# Designing a minibinder against holo-[acyl-carrier-protein] synthase

The target is holo-[acyl-carrier-protein] synthase.

Target sequence: MSGQLVSIGTDIIECVRIAQMIEKHGEIFLQRVFTPREIQYCSSRKAATQHYAGRWAAKEAVLKVLGTGWAKGIQWTDIEVINEVSGAPTLTMHGKAAEIARERGIREVMLSISHCRGYATAFASGIT

Starting minibinder: GLTREQRQIVAFLLHLIGMLTEKLEYAIRQFEENPGGREAWRAEIEFILSILDNLTDQLEEVIS

The two are predicted to dock like this:
Amino acid sequence: MSGQLVSIGTDIIECVRIAQMIEKHGEIFLQRVFTPREIQYCSSRKAATQHYAGRWAAKEAVLKVLGTGWAKGIQWTDIEVINEVSGAPTLTMHGKAAEIARERGIREVMLSISHCRGYATAFASGIT
Amino acid sequence: GLTREQRQIVAFLLHLIGMLTEKLEYAIRQFEENPGGREAWRAEIEFILSILDNLTDQLEEVIS
Repeated sequence: MSGQLVSIGTDIIECVRIAQMIEKHGEIFLQRVFTPREIQYCSSRKAATQHYAGRWAAKEAVLKVLGTGWAKGIQWTDIEVINEVSGAPTLTMHGKAAEIARERGIREVMLSISHCRGYATAFASGIT
Repeated sequence: GLTREQRQIVAFLLHLIGMLTEKLEYAIRQFEENPGGREAWRAEIEFILSILDNLTDQLEEVIS
């Protein structure tokens, strides 16, 4: 129940930058950055680009919480954002990112994502 | 020579590197202009450099 807040991370991204990546690179961009479940969810949404941008910001924010930078072996897909039925985002970590979280004693990462037409932002906090 | 798929991956990696280079330039400017936030902006610079290093490795793998 009681944990210590030991790290925070934030990020903001212009949605147009994500739109440009999708337009120019398509599946190459999507498959290298997002998991299949993330792609299925975001592409099903009316404002798909905003949802992708939100996940991009979330991945960057979470990696800042881990404090490692991009250590060898980390992939964008190590950070997976899944929406509950309520619509609330939840975080699952995989691969090298999950290993680093365990090694650093981070038992939980809380995540908040917000987006509008122009921008997406994310805030993440690491709890021991 | 590179295949069509490899050329498309290279184009993507170069585009992403460009975007992150712009973020790096902004972070460096903030580091220089905001003495009170220096530690935070140094951390941002190091984070972006780590991504760029990883992307360079990916690029080398594609063209090898």

All structures and outcomes described here are computer predictions, not laboratory measurements.

## The two helices and the loop between them

The first candidate is F47Y. The binder's Phe47, on helix 2, rests against the target's Glu60, Leu63, Lys64, Gly69 and Trp70. The replacement is predicted to be harmless but brings no gain, so the starting sequence remains the working design, which changes only when a candidate ranks better. Tyr47 keeps most of those neighbours and hydrogen-bonds to Glu60 and Trp70. The new bonds may only repay the cost of taking a hydroxyl out of water.

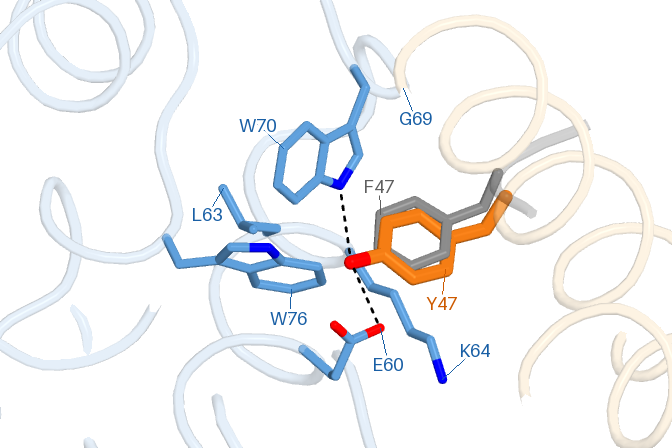
F47Y, with the old side chain in gray, the new one in orange, and the target's Glu60, Leu63, Lys64, Gly69, Trp70 and Trp76 in blue. Each close-up shows one of several predicted models, with close polar atoms joined by dashes; only those that persist from model to model count as bonds in the text.

In M19Q + S50T, the binder's Met19 starts out against the target's Arg17, Met21 and Trp56, while Ser50 touches the target's Gly69 and Trp70 and hydrogen-bonds to the latter's backbone. The pair ranks far worse. The binder cannot be placed reliably, so the new contacts are unknown. A polar amide may suit Met19's greasy surroundings poorly, though threonine could also contribute.

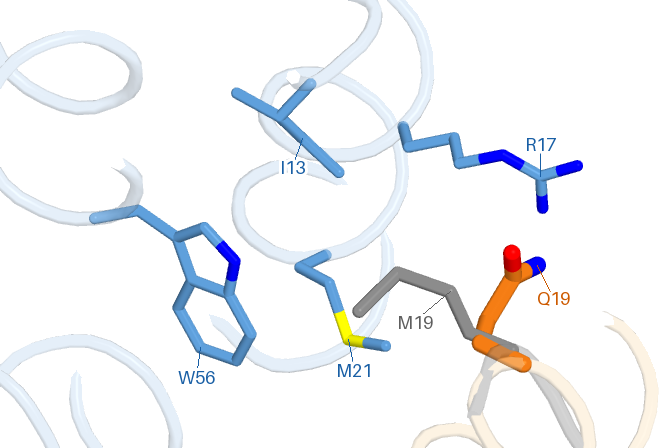
M19Q, laid onto the earlier design's pose, near the target's Ile13, Arg17, Met21 and Trp56.

G36R alters a binder loop glycine that has no lasting contact with the target. The ranking is essentially unchanged. Arg36 finds no partner either, probably because it lies too far from the interface.

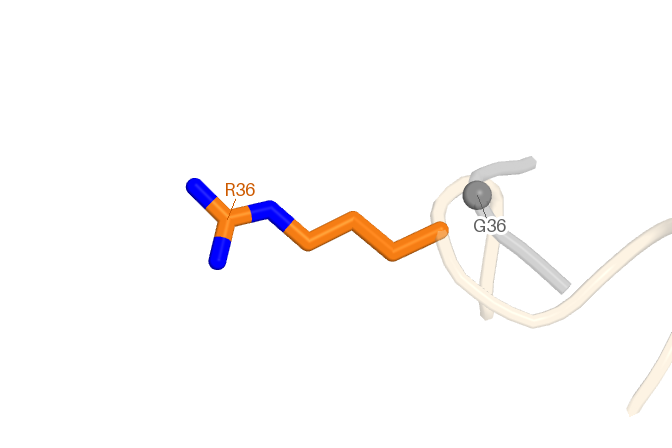
G36R, with no target residue close enough to be drawn.

Q8E puts a charge on helix 1, where the binder's Gln8 leans on the target's Ile28. It is predicted to be tolerated, without benefit. Glu8 makes the same contact, which suggests that the carbon chain these residues share matters more than the polar tip.

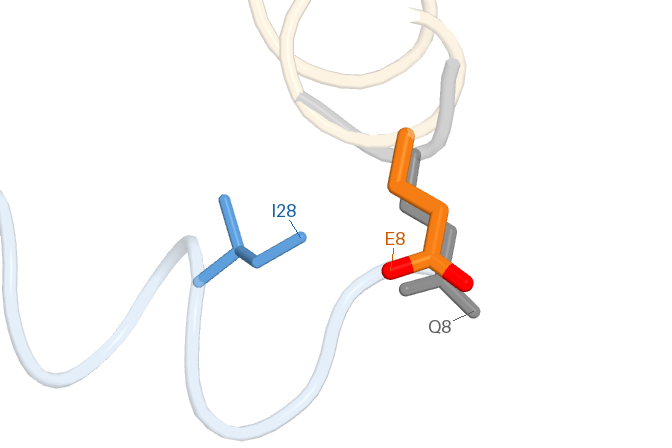
Q8E beside the target's Ile28.

Q8K + F47I changes that same glutamine together with the binder's ring beside the target's Leu63 and Trp70. This candidate is predicted to impair binding, and it yields no dependable bound structure. A short, branched isoleucine may fail to cover the surface that phenylalanine and tyrosine reach, but its effect cannot be separated from the lysine's.

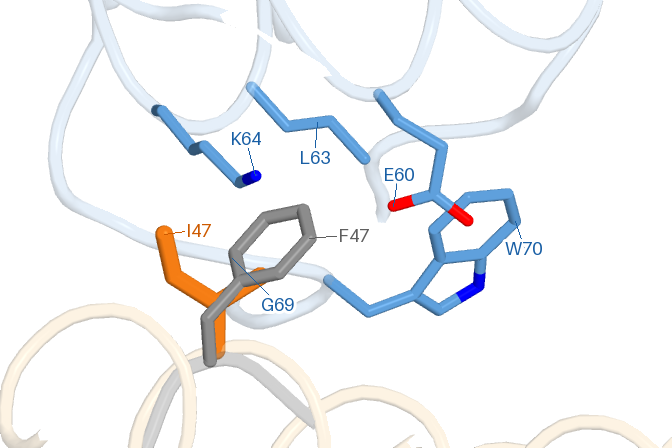
F47I among the target's Glu60, Leu63, Lys64, Gly69 and Trp70.

H15K replaces the binder's His15, which lies against the target's Gln20, Met21 and His25 and hydrogen-bonds to His25. The replacement is predicted to be very damaging, and the binder's placement becomes uncertain. A flexible, charged lysine probably cannot reproduce the compact fit and hydrogen-bond geometry of the ring.

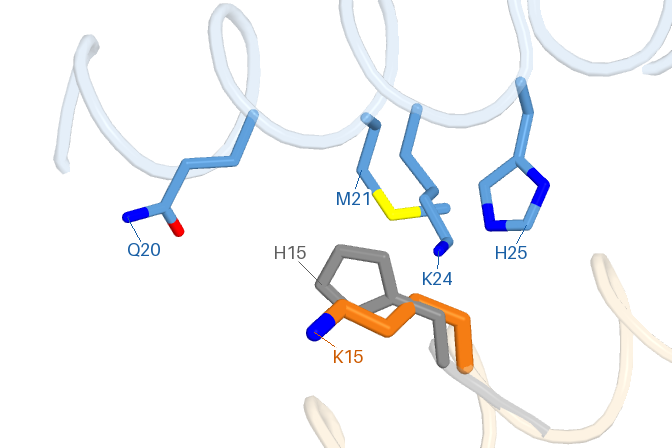
H15K near the target's Gln20, Met21, Lys24 and His25.

## Around the target's Trp56 and Trp70

L16H + S50F involves both helices. The binder's Leu16 touches the target's Met21 and Trp56, and its Ser50 bonds to the backbone of the target's Trp70. The candidate ranks worse, with no trustworthy arrangement to inspect. Histidine may be too polar for the leucine's site, phenylalanine may be too bulky for the serine's, or both.

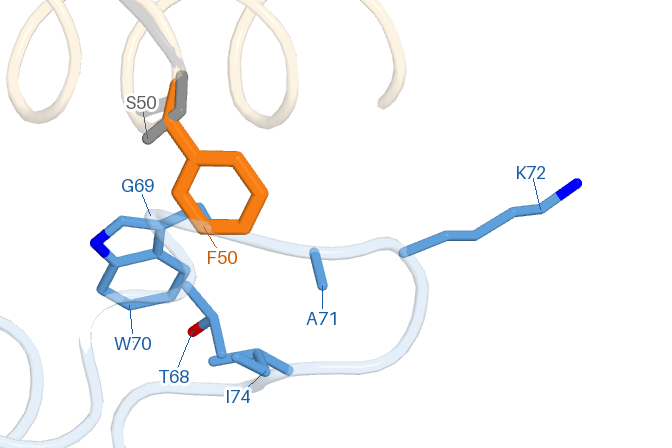
S50F, laid onto the earlier design's pose, near the target's Thr68, Gly69, Trp70 and Ala71.

L20Y + S50L changes that serine again, along with the binder's Leu20, which has no consistent target contact. The pair is predicted to improve binding and enters the working design. Tyr20 reaches the target's Trp56 and hydrogen-bonds to its Glu60, while Leu50 only grazes the target's Thr68 and Gly69. The binder's Asn54 takes over the bond to the Trp70 backbone. Meanwhile, the binder's Lys23 loses a salt bridge to the target's Asp11, and its Phe47 loses contact with Trp70. Tyrosine's longer reach is a plausible source of the gain, but neither replacement is tested alone.

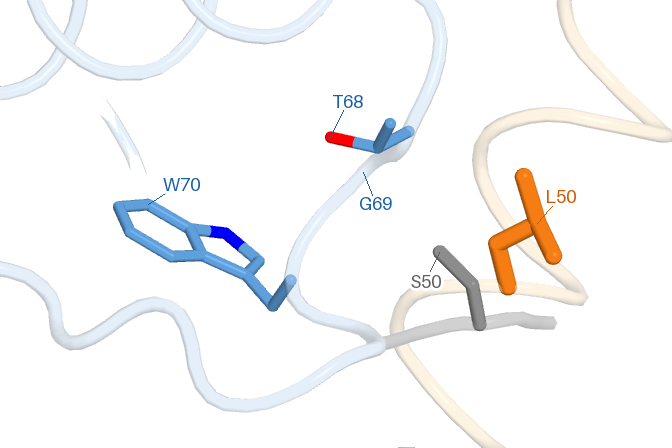
S50L beside the target's Thr68, Gly69 and Trp70.

## Charged side chains and the Trp70 loop

E22A + E44N replaces binder glutamates that form salt bridges, Glu22 with the target's Arg17 and Glu44 with its Lys64. The combination is predicted to be harmful. Neither new residue holds on to the target, and the binder's Gln8, His15 and Phe47 lose some contact too. The charge pairs may help seat the helices, although their individual worth is unresolved.

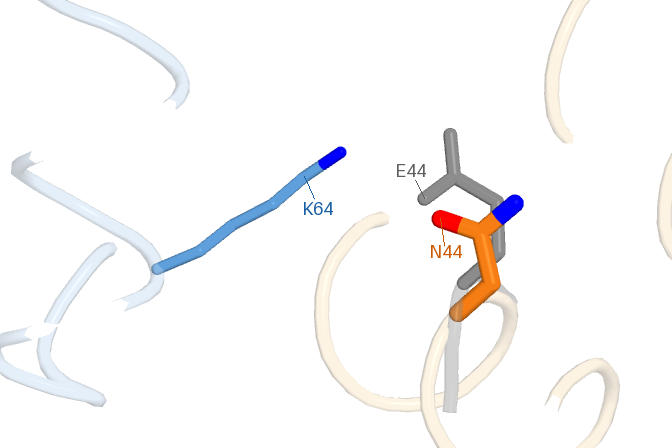
E44N beside the target's Lys64.

L50S + N54S restores serine where the binder's Leu50 skims the target's Thr68 and Gly69, and shortens the binder's Asn54, which touches the target's Trp70 and bonds to its backbone. It ranks worse than the working design. Both serines keep their predecessors' contacts, and the only loss is a distant one, between the binder's Ile9 and the target's Ile28. The contacts do not readily explain this result.

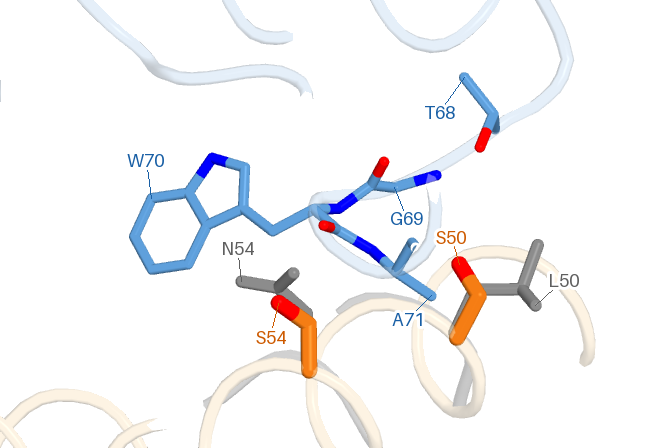
L50S + N54S along the target's Thr68, Gly69, Trp70 and Ala71.

K23D reverses the charge of the binder's Lys23, which now merely brushes the target's Ile12. It is predicted to be advantageous and is carried forward. Asp23 forms a salt bridge with the target's Arg17, already the partner of the binder's Glu22. That attraction appears to outweigh losses on helix 2, where Phe47 leaves the target's Gly69 and Asn54 gives up its backbone hydrogen bond.

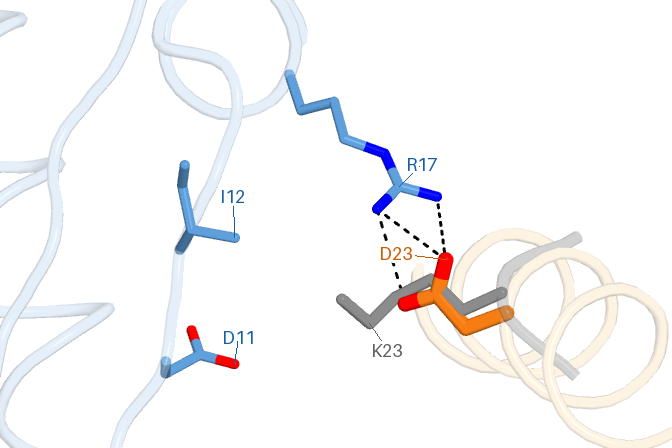
K23D near the target's Asp11, Ile12 and Arg17.

## From the target's His25 to Trp76, and the binder's loop

H15N + I51K alters the binder histidine bonded to the target's His25, plus the binder's Ile51, which sits against the target's Trp70 and Trp76. The pair is predicted to impair binding. Asn15 preserves the hydrogen bond, while Lys51 trades Trp76 for a salt bridge with the target's Glu60. Helix 2 picks up other contacts, but the binder's Tyr20 no longer nestles against the target's Trp56 and Glu60. Lysine may be disturbing this aromatic cluster, though losing the histidine ring could matter too.

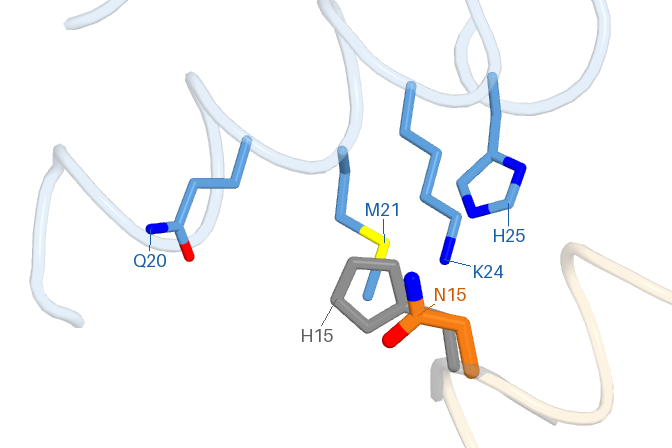
H15N near the target's Gln20, Met21, Lys24 and His25.

G36R comes up again in the current working design, where the binder's Gly36 still has no target partner. It is predicted to be harmless and is not kept. As before, the arginine makes no lasting contact, consistent with a position outside the interface.

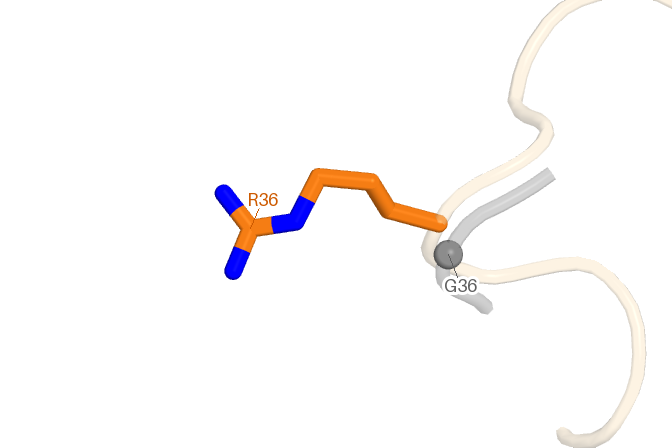
G36R, with no target residue near enough to appear.

L16F enlarges the binder's Leu16, next to the target's Met21 and Trp56. The candidate ranks about the same, so leucine stays. Phe16 additionally reaches the target's Val33 and Trp76. New hydrogen bonds link the binder's Tyr20 to Trp56, and its Asn54 to the backbone of the target's Ala71 and Ile74. The site seems to have room for a larger hydrophobic group, but extra contacts do not guarantee a better ranking.

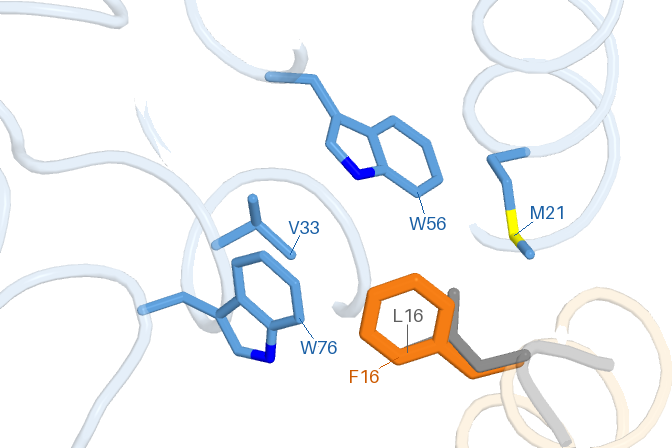
L16F among the target's Met21, Val33, Trp56 and Trp76.

F12Y adds a hydroxyl to the binder's Phe12, which is surrounded by the target's Met21, His25, Ile28, Phe29 and Arg32. This is predicted to be severely harmful, and no reliable complex emerges. The pocket probably lacks either space or a bonding partner for the hydroxyl. At binder position 47, where the same replacement is tolerated, tyrosine does find partners.

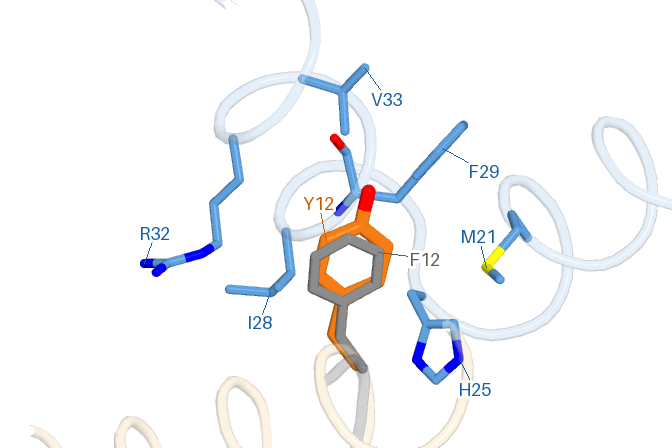
F12Y, laid onto the earlier design's pose, among the target's Met21, His25, Ile28, Phe29 and Arg32.

I51A trims the binder's Ile51, beside the target's Trp70 and Trp76, to a methyl group. It is predicted to be helpful and joins the working design. Ala51 touches only Trp70. The binder's Phe47 regains the target's Gly69, while its Tyr20 loses packing against the target's Glu60 but still hydrogen-bonds to it. A small residue that favors helices may let helix 2 settle more comfortably, although the contacts alone do not establish this.

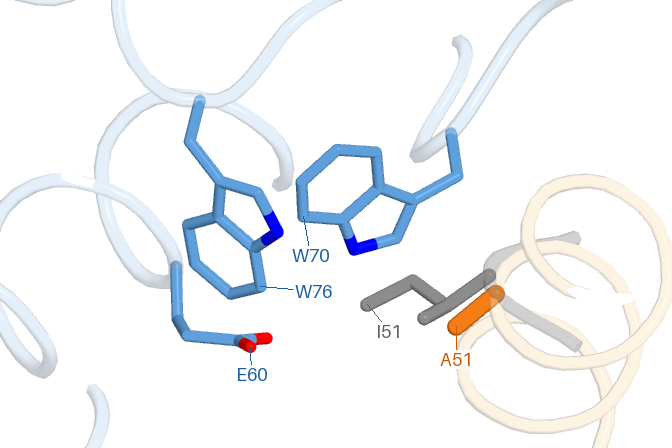
I51A near the target's Glu60, Trp70 and Trp76.

## The target's Phe29 and Leu63 patches

F12H puts a different ring in place of the binder's Phe12, in the pocket lined by the target's Met21, Ile28 and Phe29. It ranks far worse, leaving the bound arrangement in doubt. Histidine is smaller than phenylalanine and tyrosine is larger, but both are more polar, so this pocket seems to prefer a purely nonpolar ring.

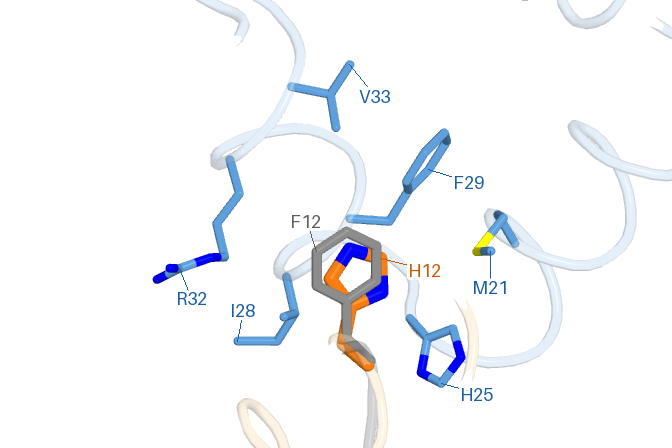
F12H, laid onto the earlier design's pose, among the target's Met21, His25, Ile28, Phe29 and Arg32.

Q8Y + F47T replaces the binder's Gln8, on the target's Ile28, and its Phe47, which spans the target's Glu60, Leu63, Lys64, Gly69 and Trp70. The pair is predicted to impair binding greatly. Tyr8 still touches Ile28, but Thr47 retains only a faint contact with Lys64. The binder's Ile9 also loses the target's Arg32, while its Asn54 regains the bond to the Trp70 backbone. Loss of the ring at position 47 is the likelier cause, though neither replacement is isolated.

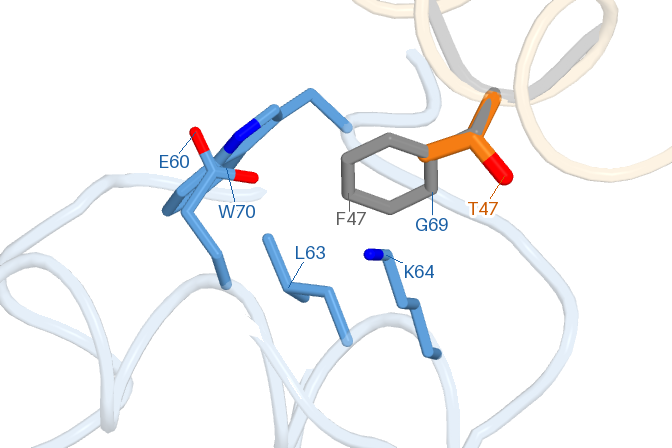
F47T among the target's Glu60, Leu63, Lys64, Gly69 and Trp70.

## The whole interface

The best design overall carries L20Y + K23D + S50L + I51A. It ranks far better than the start, and its interface is predicted with confidence.

Final sequence: GLTREQRQIVAFLLHLIGMYTEDLEYAIRQFEENPGGREAWRAEIEFILLALDNLTDQLEEVIS

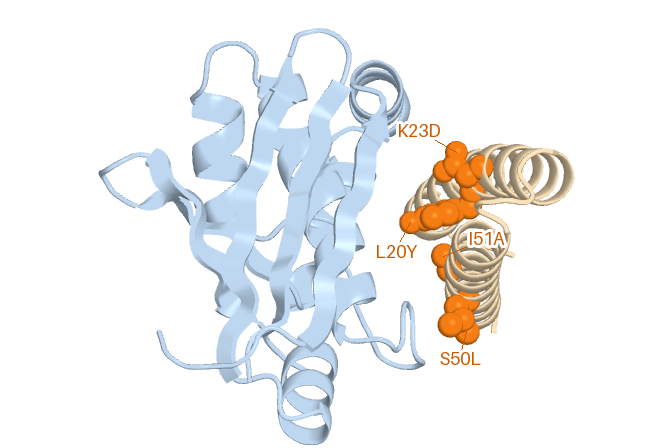
The final complex, with the target in pale blue, the binder in pale orange and the side chains that differ from the start as orange spheres.

On the binder's helix 1, the predictions most clearly favor phenylalanine at position 12, in the target's Phe29 pocket, and histidine at 15, against the target's His25. Position 16 accepts either leucine or phenylalanine, and aspartate is preferred to lysine at 23, near the target's Arg17. Paired replacements give more tentative support to methionine at 19 and to tyrosine at 20, which reaches the target's Trp56, Trp76 and Glu60.

On helix 2, they favor a small alanine at 51 and appear to favor an aromatic ring at 47. The binder's Leu50 and Asn54, both finally resting on the target's Trp70, are supported only by paired changes. So are its Glu22 and Glu44, which face the target's Arg17 and Lys64.

The predictions argue against polar rings at binder position 12, lysine at 15 and removing both of those glutamates, and probably against short, branched residues at 47. Overall, they favor a binder that covers this target's hydrophobic patches without crowding them and meets its nearby positive charges with acidic side chains.